Biochemist: Which surface of the Spo0E like sporulation regulatory protein from Tepidibacter formicigenes does this antibody Fv cover?

The target reads: MFESKQLNHILKSLDYSISSLENDLIKYEDYFSNEEIMQILDQLNEYKNIHLKIEWLITNKELQQFLE

The starting Fv reads: VH: QVQLVQSGAEVKKPGASVKVSCKASGYTSKLQTISWVRQAPGQGIEWMGWILPINGMTNYAQKVQGRVTMTTDRSTSTAYMDLRSLRSDDTAVYYCARGRYKFWLVDTGDYTMDVWGQGTTVTVSS VL: DVVMTQSPLSLPVTLGQPASISCRSSQSLLGINGSTSLNWFQQRPGQSPRRLIYKVSNRSSGVPDRFSGSGSGTDFTLKISRVEAEDVGFYYCMQDVYDSSTFGGGTKVEIK

Predicted starting complex, target first:
């Protein structure tokens, strides 16, 4: 089980990855094939879902500590 | 210059379906969305949903969820909004407007509803 | 869903005088990317809507500088510094922060 500090490091890593992919779409839209753009959008969706889950895990850990 | 041209007026009976088209010309971005809104007579603007043509991703307003299907034909740069099980309170002018896929972390130039179609009047009466 | 509340619903104004329209959202419009996607639209009688302002305060191309937008968080304002006859019509705020969009109920601007 990851600790809250570790979960926050993972969030920061995801932020870099998401930002990198979003910037690629903005910069290189005309150079990607349709299939490549669709793959990048799918990957962004997966990272976004993981990011939301980790945010939820951090919130639940904080809530449990508060209730104790 | 970006233009959105919609199909002509429709008169329908309750229970029927209507399919409105919206053809984009003068500009294409693979990350452009098409939003659909409607305006009942004497009423404000109601958002219905959007579609992202490159992958067919859609998001529909809760009020029309289950009755609406948005599609595109990328070869003709045309978006479609199909509204089924029509009721009299679906009588409205339907507009398409362009947008851009909304990035999560990167702030981009803004195409949010900056170009609008001319509107398509749909009348639902018995 | 985010609720957008406009006031006033009707705004009679004397030509050449200022006009101010308020828009309030039920939750913050500050997006995760730090941008606030609050937009203003004008609809003249018999016409399609036209975007005036995006991201709170940015005028769209071709919009006169007598139109300005301001605000943050949940409270936003559209101002017309000197109302002209061509400014008659309906004005709508709209949030585009989340995947769904929400319009305010509209404000009718008319010359008295």
């Amino acid at each position: 089980m990851f600790e809250s500090k570790q979960l926050n490091h993972i969030l920061k890593s995801l932020d870099y990855s998401i930002s990198s992919l979003e910037n690629d779409l903005i910069k290189y839209e005309d150079y990607f094939s349709n299939e490549e753009i669709m793959q990048i959008l799918d990957q962004l969706n997966e990272y976004k879902n993981i990011h939301l889950k980790i945010e939820w895990l951090i919130t639940n850990k904080e809530l449990q500590q508060f209730l104790e | 210059q970006v233009q959105l041209v919609q199909s002509g007026a429709e008169v329908k009976k309750p229970g029927a379906s209507v399919k409105v088209s919206c053809k984009a010309s003068g500009y294409t971005s693979k990350l452009q969305t098409i939003s659909w809104v409607r305006q009942a007579p004497g009423q404000g603007i109601e958002w219905m949903g959007w579609i992202l043509p490159i992958n067919g991703m859609t998001n529909y307003a809760q009020k029309v969820q289950g009755r609406v299907t948005m599609t595109t034909d990328r070869s003709t740069s045309t978006a479609y909004m199909d509204l089924r099980s029509l009721r009299s309170d679906d009588t409205a002018v339907y507009y398409c407007a362009r947008g851009r896929y909304k990035f999560w972390l990167v702030d981009t130039g803004d195409y949010t509803m900056d170009v609008w179609g001319q509107g398509t009047t749909v009348t639902v009466s018995s | 869903d985010v609720v957008m509340t406009q006031s006033p619903l009707s705004l009679p104004v004397t030509l050449g005088q200022p006009a101010s329209i308020s828009c309030r959202s039920s939750q913050s419009l500050l997006g995760i990317n730090g941008s606030t996607s609050l937009n203003w639209f004008q609809q003249r009688p018999g016409q399609s809507p036209r975007r005036l302002i995006y991201k709170v305060s940015n005028r769209s191309s071709g919009v006169p500088d007598r139109f300005s937008g301001s605000g943050s968080g949940t409270d936003f304002t559209l101002k017309i510094s000197r109302v002209e006859a061509e400014d008659v019509g309906f004005y709508y705020c709209m949030q585009d922060v989340y995947d769904s969009s929400t319009f305010g109920g509209g404000t009718k601007v008319e010359i008295k």

Structural biologist: A mostly helical face mixing hydrophobic and acidic side chains. Structures and outcomes are all computed, so every change in binding is a prediction, not a measurement. Antibody residues carry H: or L: for heavy or light chain, numbered sequentially along each; target residues have no prefix.

Biochemist: Each design is compared with the best so far, the reference. What does H:T28L do?

Structural biologist: Predicted binding is essentially unchanged. Neither side chain at this CDR-H1 position holds a contact, and the start remains the reference.

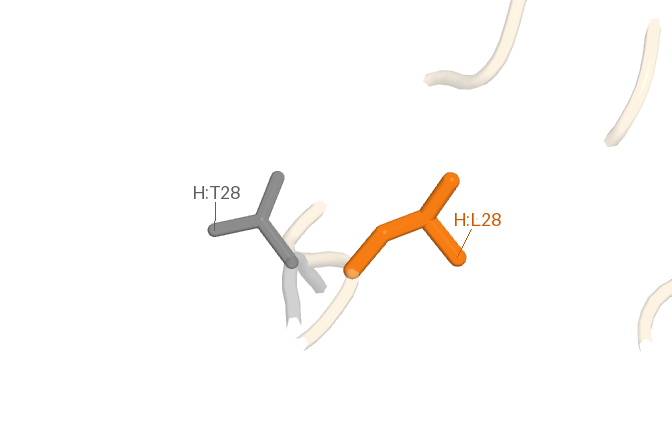
H:T28L, with no target residue near enough to draw; close-ups show old side chains gray, new ones orange and target residues blue. Each close-up shows one of several predicted models, with close polar atoms joined by dashes; the text goes by what most predictions agree on, which may be fewer bonds.

Biochemist: And H:Y101V with H:F103A, in CDR-H3?

Structural biologist: The modelled interaction gets weaker. H:Y101 rests against L41, which valine only grazes. H:F103 covers E22, L25 and I26, while alanine keeps just E22. Lost hydrophobic contact is the likely cost, though either mutation could be responsible.

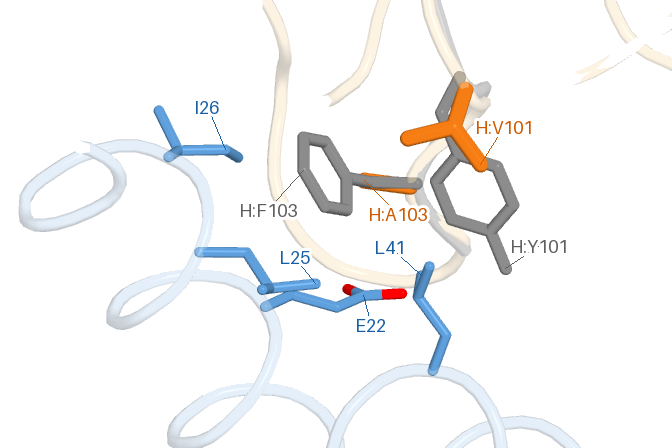
H:Y101V and H:F103A with E22, L25, I26 and L41.

Biochemist: What about H:P53S, H:R100H and H:Y111K?

Structural biologist: That design comes out ahead in the prediction and becomes the reference. None of these positions holds a steady contact beforehand, and afterwards only the histidine brushes I26. Elsewhere H:I54 gains M38, while H:V106 loses S19 and I26. These contacts don't explain the gain.

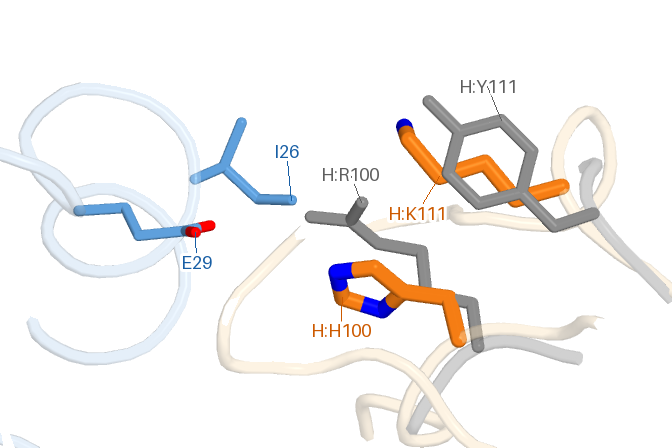
H:R100H and H:Y111K with I26 and E29.

Biochemist: How do H:I54T, H:H100V and H:F103N fare?

Structural biologist: Predicted affinity decreases sharply, and the complex cannot be modelled reliably. In the reference, H:I54 in CDR-H2 lies against N34, I37 and M38, and H:F103 covers its patch around L25. Making both smaller and polar may remove too much hydrophobic surface, but the new contacts are unknown.

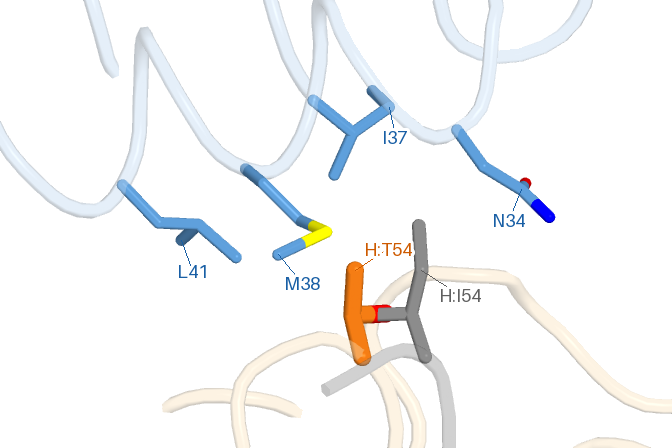
H:I54T with N34, I37, M38 and L41.

Biochemist: And H:S53L with H:Y101F?

Structural biologist: The prediction hardly moves, so the reference stays. H:53 still makes no contact, and phenylalanine meets L41 as tyrosine does, suggesting the hydroxyl is dispensable.

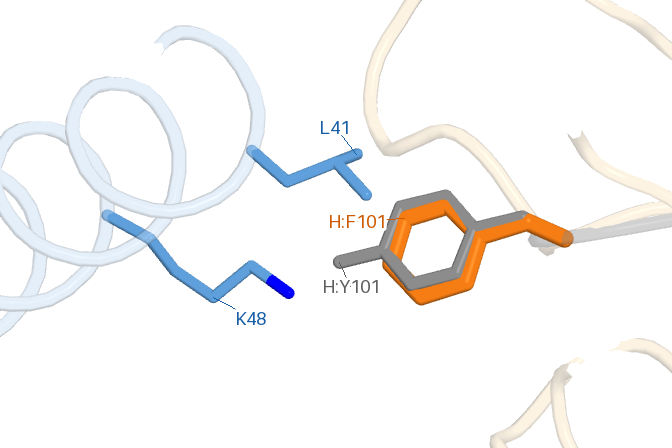
H:Y101F with L41 and K48.

Biochemist: What happens with L:I32R, in CDR-L1?

Structural biologist: It is predicted to improve binding and is carried forward. Isoleucine has no steady partner, whereas the long, positively charged arginine forms a salt bridge with E55. As the only mutation it earns the credit, probably through that charge pair.

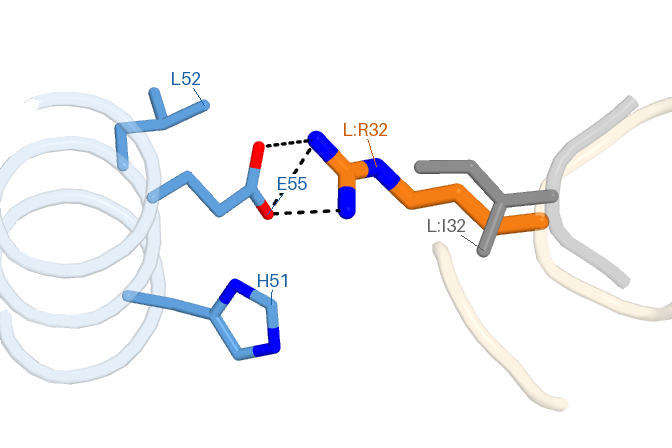
L:I32R with H51, L52 and E55.

Biochemist: And H:G109E, in CDR-H3?

Structural biologist: Predicted affinity stays about level, and it isn't kept. Neither residue engages the target. Nearby, H:V106 and H:T108 pick up I26 while H:L105 loses S19.

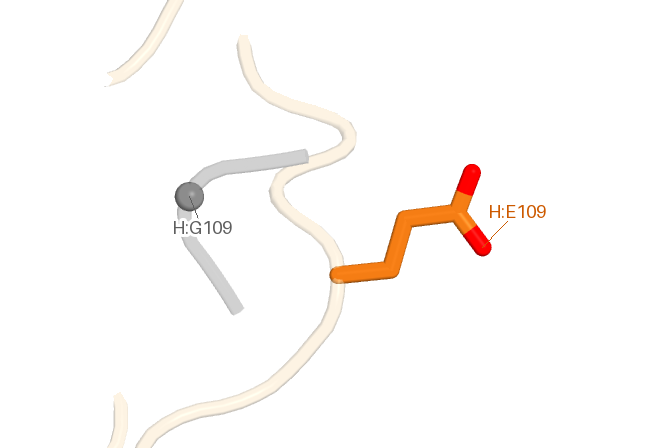
H:G109E, with the old binder overlaid on the new pose and no target residue near enough to draw.

Biochemist: What of H:Y101L with H:L105F?

Structural biologist: The modelled interaction gets stronger, making this the reference. H:L101 only skims L41, where tyrosine sits firmly. H:F105 keeps the old leucine's contacts with D15, I18 and S19, and its backbone hydrogen bond to E22. The larger ring may fill that site better, but neither mutation appears alone.

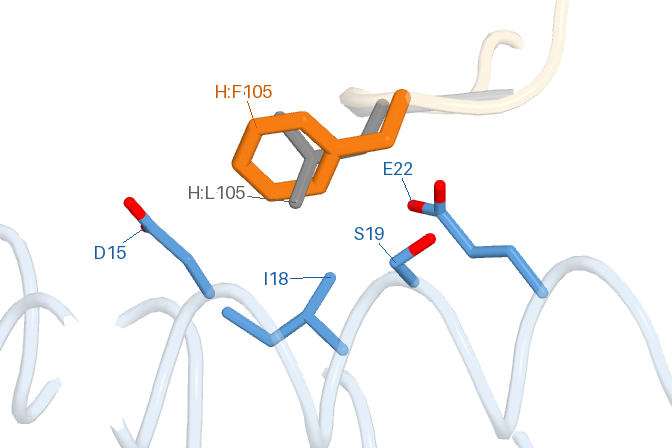
H:L105F with D15, I18, S19 and E22.

Biochemist: How about H:N55T, H:F103K and H:V106K?

Structural biologist: Predicted binding is much weaker. H:T55 loosens the asparagine's contact with M38, and H:K103 retains E22 and I26 but loses L25. H:K106 gives up valine's packing against E22 and N23, along with its backbone hydrogen bond to E22. An acidic neighbor apparently isn't enough to make lysine suit these sites.

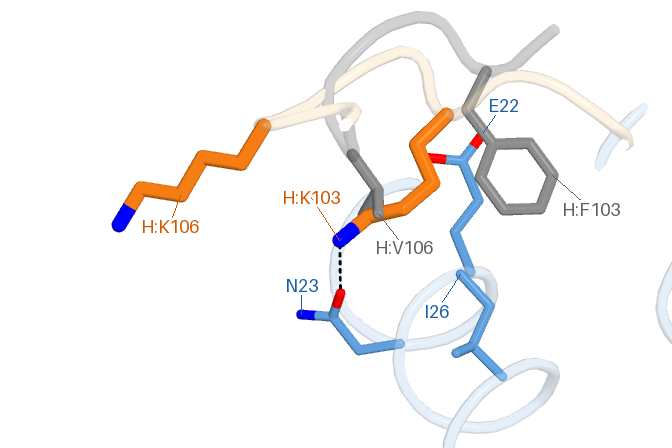
H:F103K and H:V106K with E22, N23 and I26, the old binder overlaid on the new pose.

Biochemist: And H:K30W, H:H100I and H:F103R?

Structural biologist: They come out far behind in the prediction. Tryptophan still lies against E29 and I37, but loses the hydrogen bonds H:K30 makes to N34 and the F32 backbone. H:R103 misses L25, H:I100 leaves I26, and CDR-H2 loses some contact with N34 and M38. The damage may be shared among these losses.

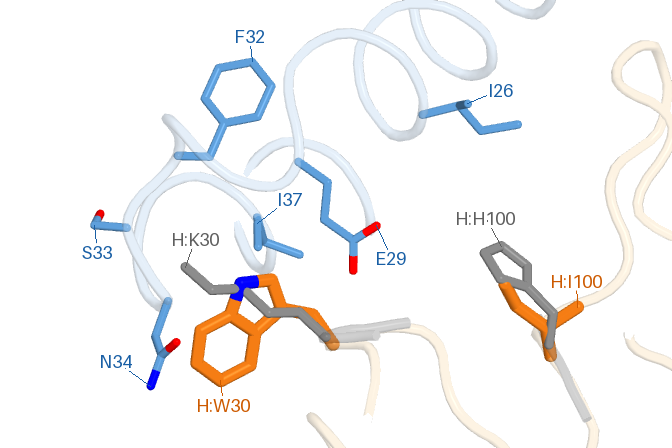
H:K30W and H:H100I with I26, E29, F32, N34 and I37.

Biochemist: What do H:S29G, H:F103I and H:V106A do?

Structural biologist: Together they are predicted to impair binding. Glycine lacks the serine hydroxyl that bonds to E29, and H:A106 loosens its packing and loses the backbone bond to E22. H:I103 is hydrophobic yet misses L25, so shape probably matters too. H:L31 also loses L25, and new hydrogen bonds to E29 and D30 seem not to compensate.

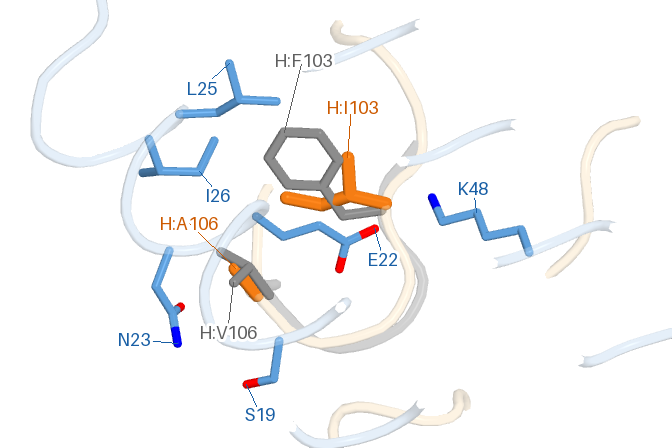
H:F103I and H:V106A with E22, N23, L25 and I26.

Biochemist: And H:L101W alone?

Structural biologist: Predicted binding is much the same, so leucine stays. Tryptophan restores firm contact with L41, but H:L31 loses L25, possibly offsetting it.

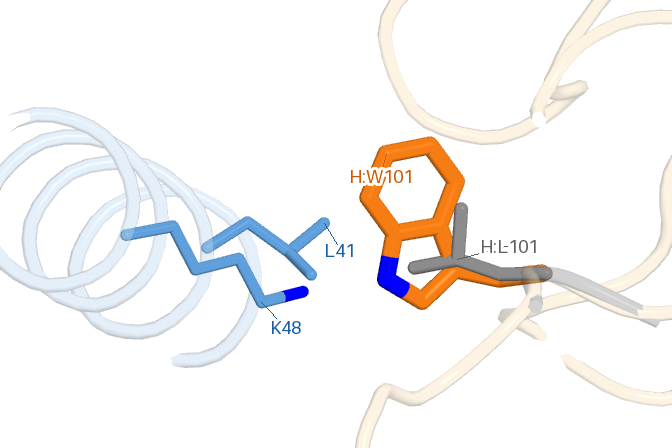
H:L101W with L41 and K48.

Biochemist: What about H:Q32L, H:D107P and L:V97S?

Structural biologist: The modelled interaction holds about steady, and the reference stands. These positions in CDR-H1, CDR-H3 and CDR-L3 have no lasting target contact before or after.

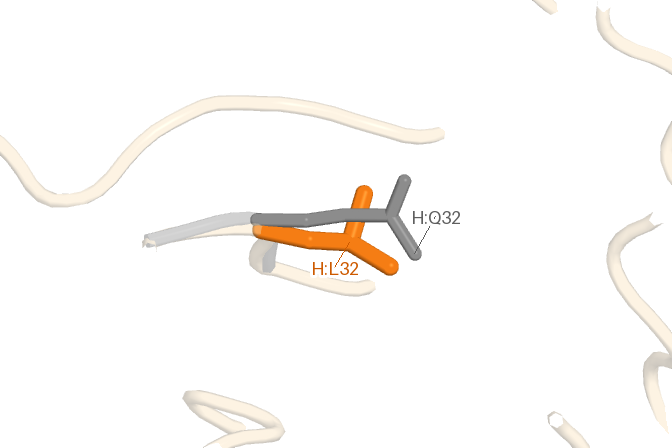
H:Q32L, with no target residue near enough to draw.

Biochemist: And H:Y27R, H:I54Q and H:N55S?

Structural biologist: Predicted affinity barely changes, so none is kept. H:R27 loses tyrosine's faint touch on E29 and D30, and H:S55 still meets M38. H:Q54 trades isoleucine's packing for a hydrogen bond to N34, so a polar residue can apparently serve there.

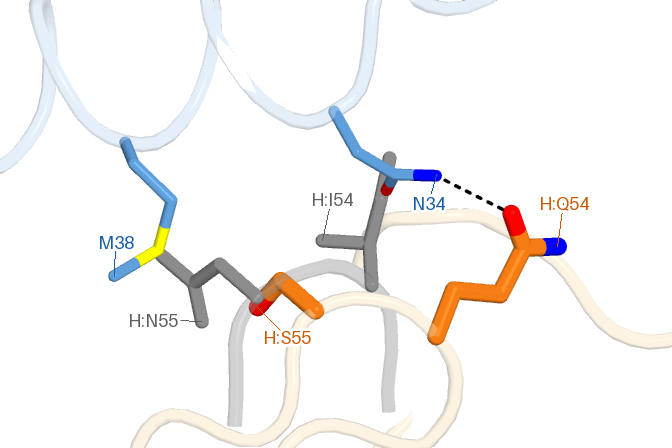
H:I54Q and H:N55S with N34 and M38, the old binder overlaid on the new pose.

Biochemist: How do H:S29Q and H:W104E fare?

Structural biologist: Predicted affinity decreases. Glutamine drops serine's hydrogen bond to E29. H:E104 keeps the backbone bond to E22 but abandons the tryptophan's contacts with I18, K48, H51 and L52, and the salt bridge from L:R32 to E55 disappears. A small, charged side chain probably cannot replace that broad ring, though H:S29Q may contribute.

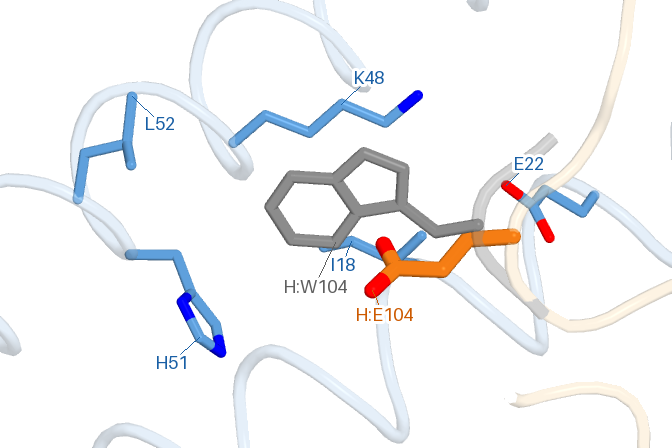
H:W104E with I18, E22, K48, H51 and L52.

Biochemist: Which design is best overall?

Structural biologist: The one carrying H:P53S, H:R100H, H:Y101L, H:L105F, H:Y111K and L:I32R. Its predicted binding is far stronger than the start's, and its interface is modelled with confidence.

Its sequence is: VH: QVQLVQSGAEVKKPGASVKVSCKASGYTSKLQTISWVRQAPGQGIEWMGWILSINGMTNYAQKVQGRVTMTTDRSTSTAYMDLRSLRSDDTAVYYCARGHLKFWFVDTGDKTMDVWGQGTTVTVSS VL: DVVMTQSPLSLPVTLGQPASISCRSSQSLLGRNGSTSLNWFQQRPGQSPRRLIYKVSNRSSGVPDRFSGSGSGTDFTLKISRVEAEDVGFYYCMQDVYDSSTFGGGTKVEIK

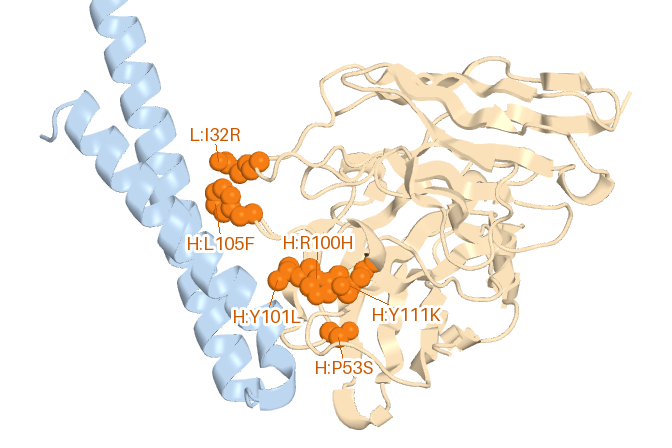
The final complex, target pale blue and binder pale orange, with side chains that differ from the start as orange spheres.

Biochemist: So what does this target want from a binder?

Structural biologist: The predictions favor an aromatic stretch in CDR-H3: H:F103 over L25 and I26, H:W104 against I18, K48, H51 and L52, and H:F105 by D15, I18 and S19. H:V106 follows, and the backbone from H:104 to H:106 hydrogen-bonds to E22. In CDR-H1 they favor H:S29 and H:K30 for hydrogen bonds to E29, F32 and N34, with hydrophobic H:L31 against L25 and L41. Arginine at L:32, pairing with E55, is the clearest single gain. H:54, H:55 and H:101 allow some variety.

They disfavor shrinking or charging H:F103, H:W104 or H:V106, and giving up the hydrogen bonds of H:S29 and H:K30, although each of those mutations comes combined with others.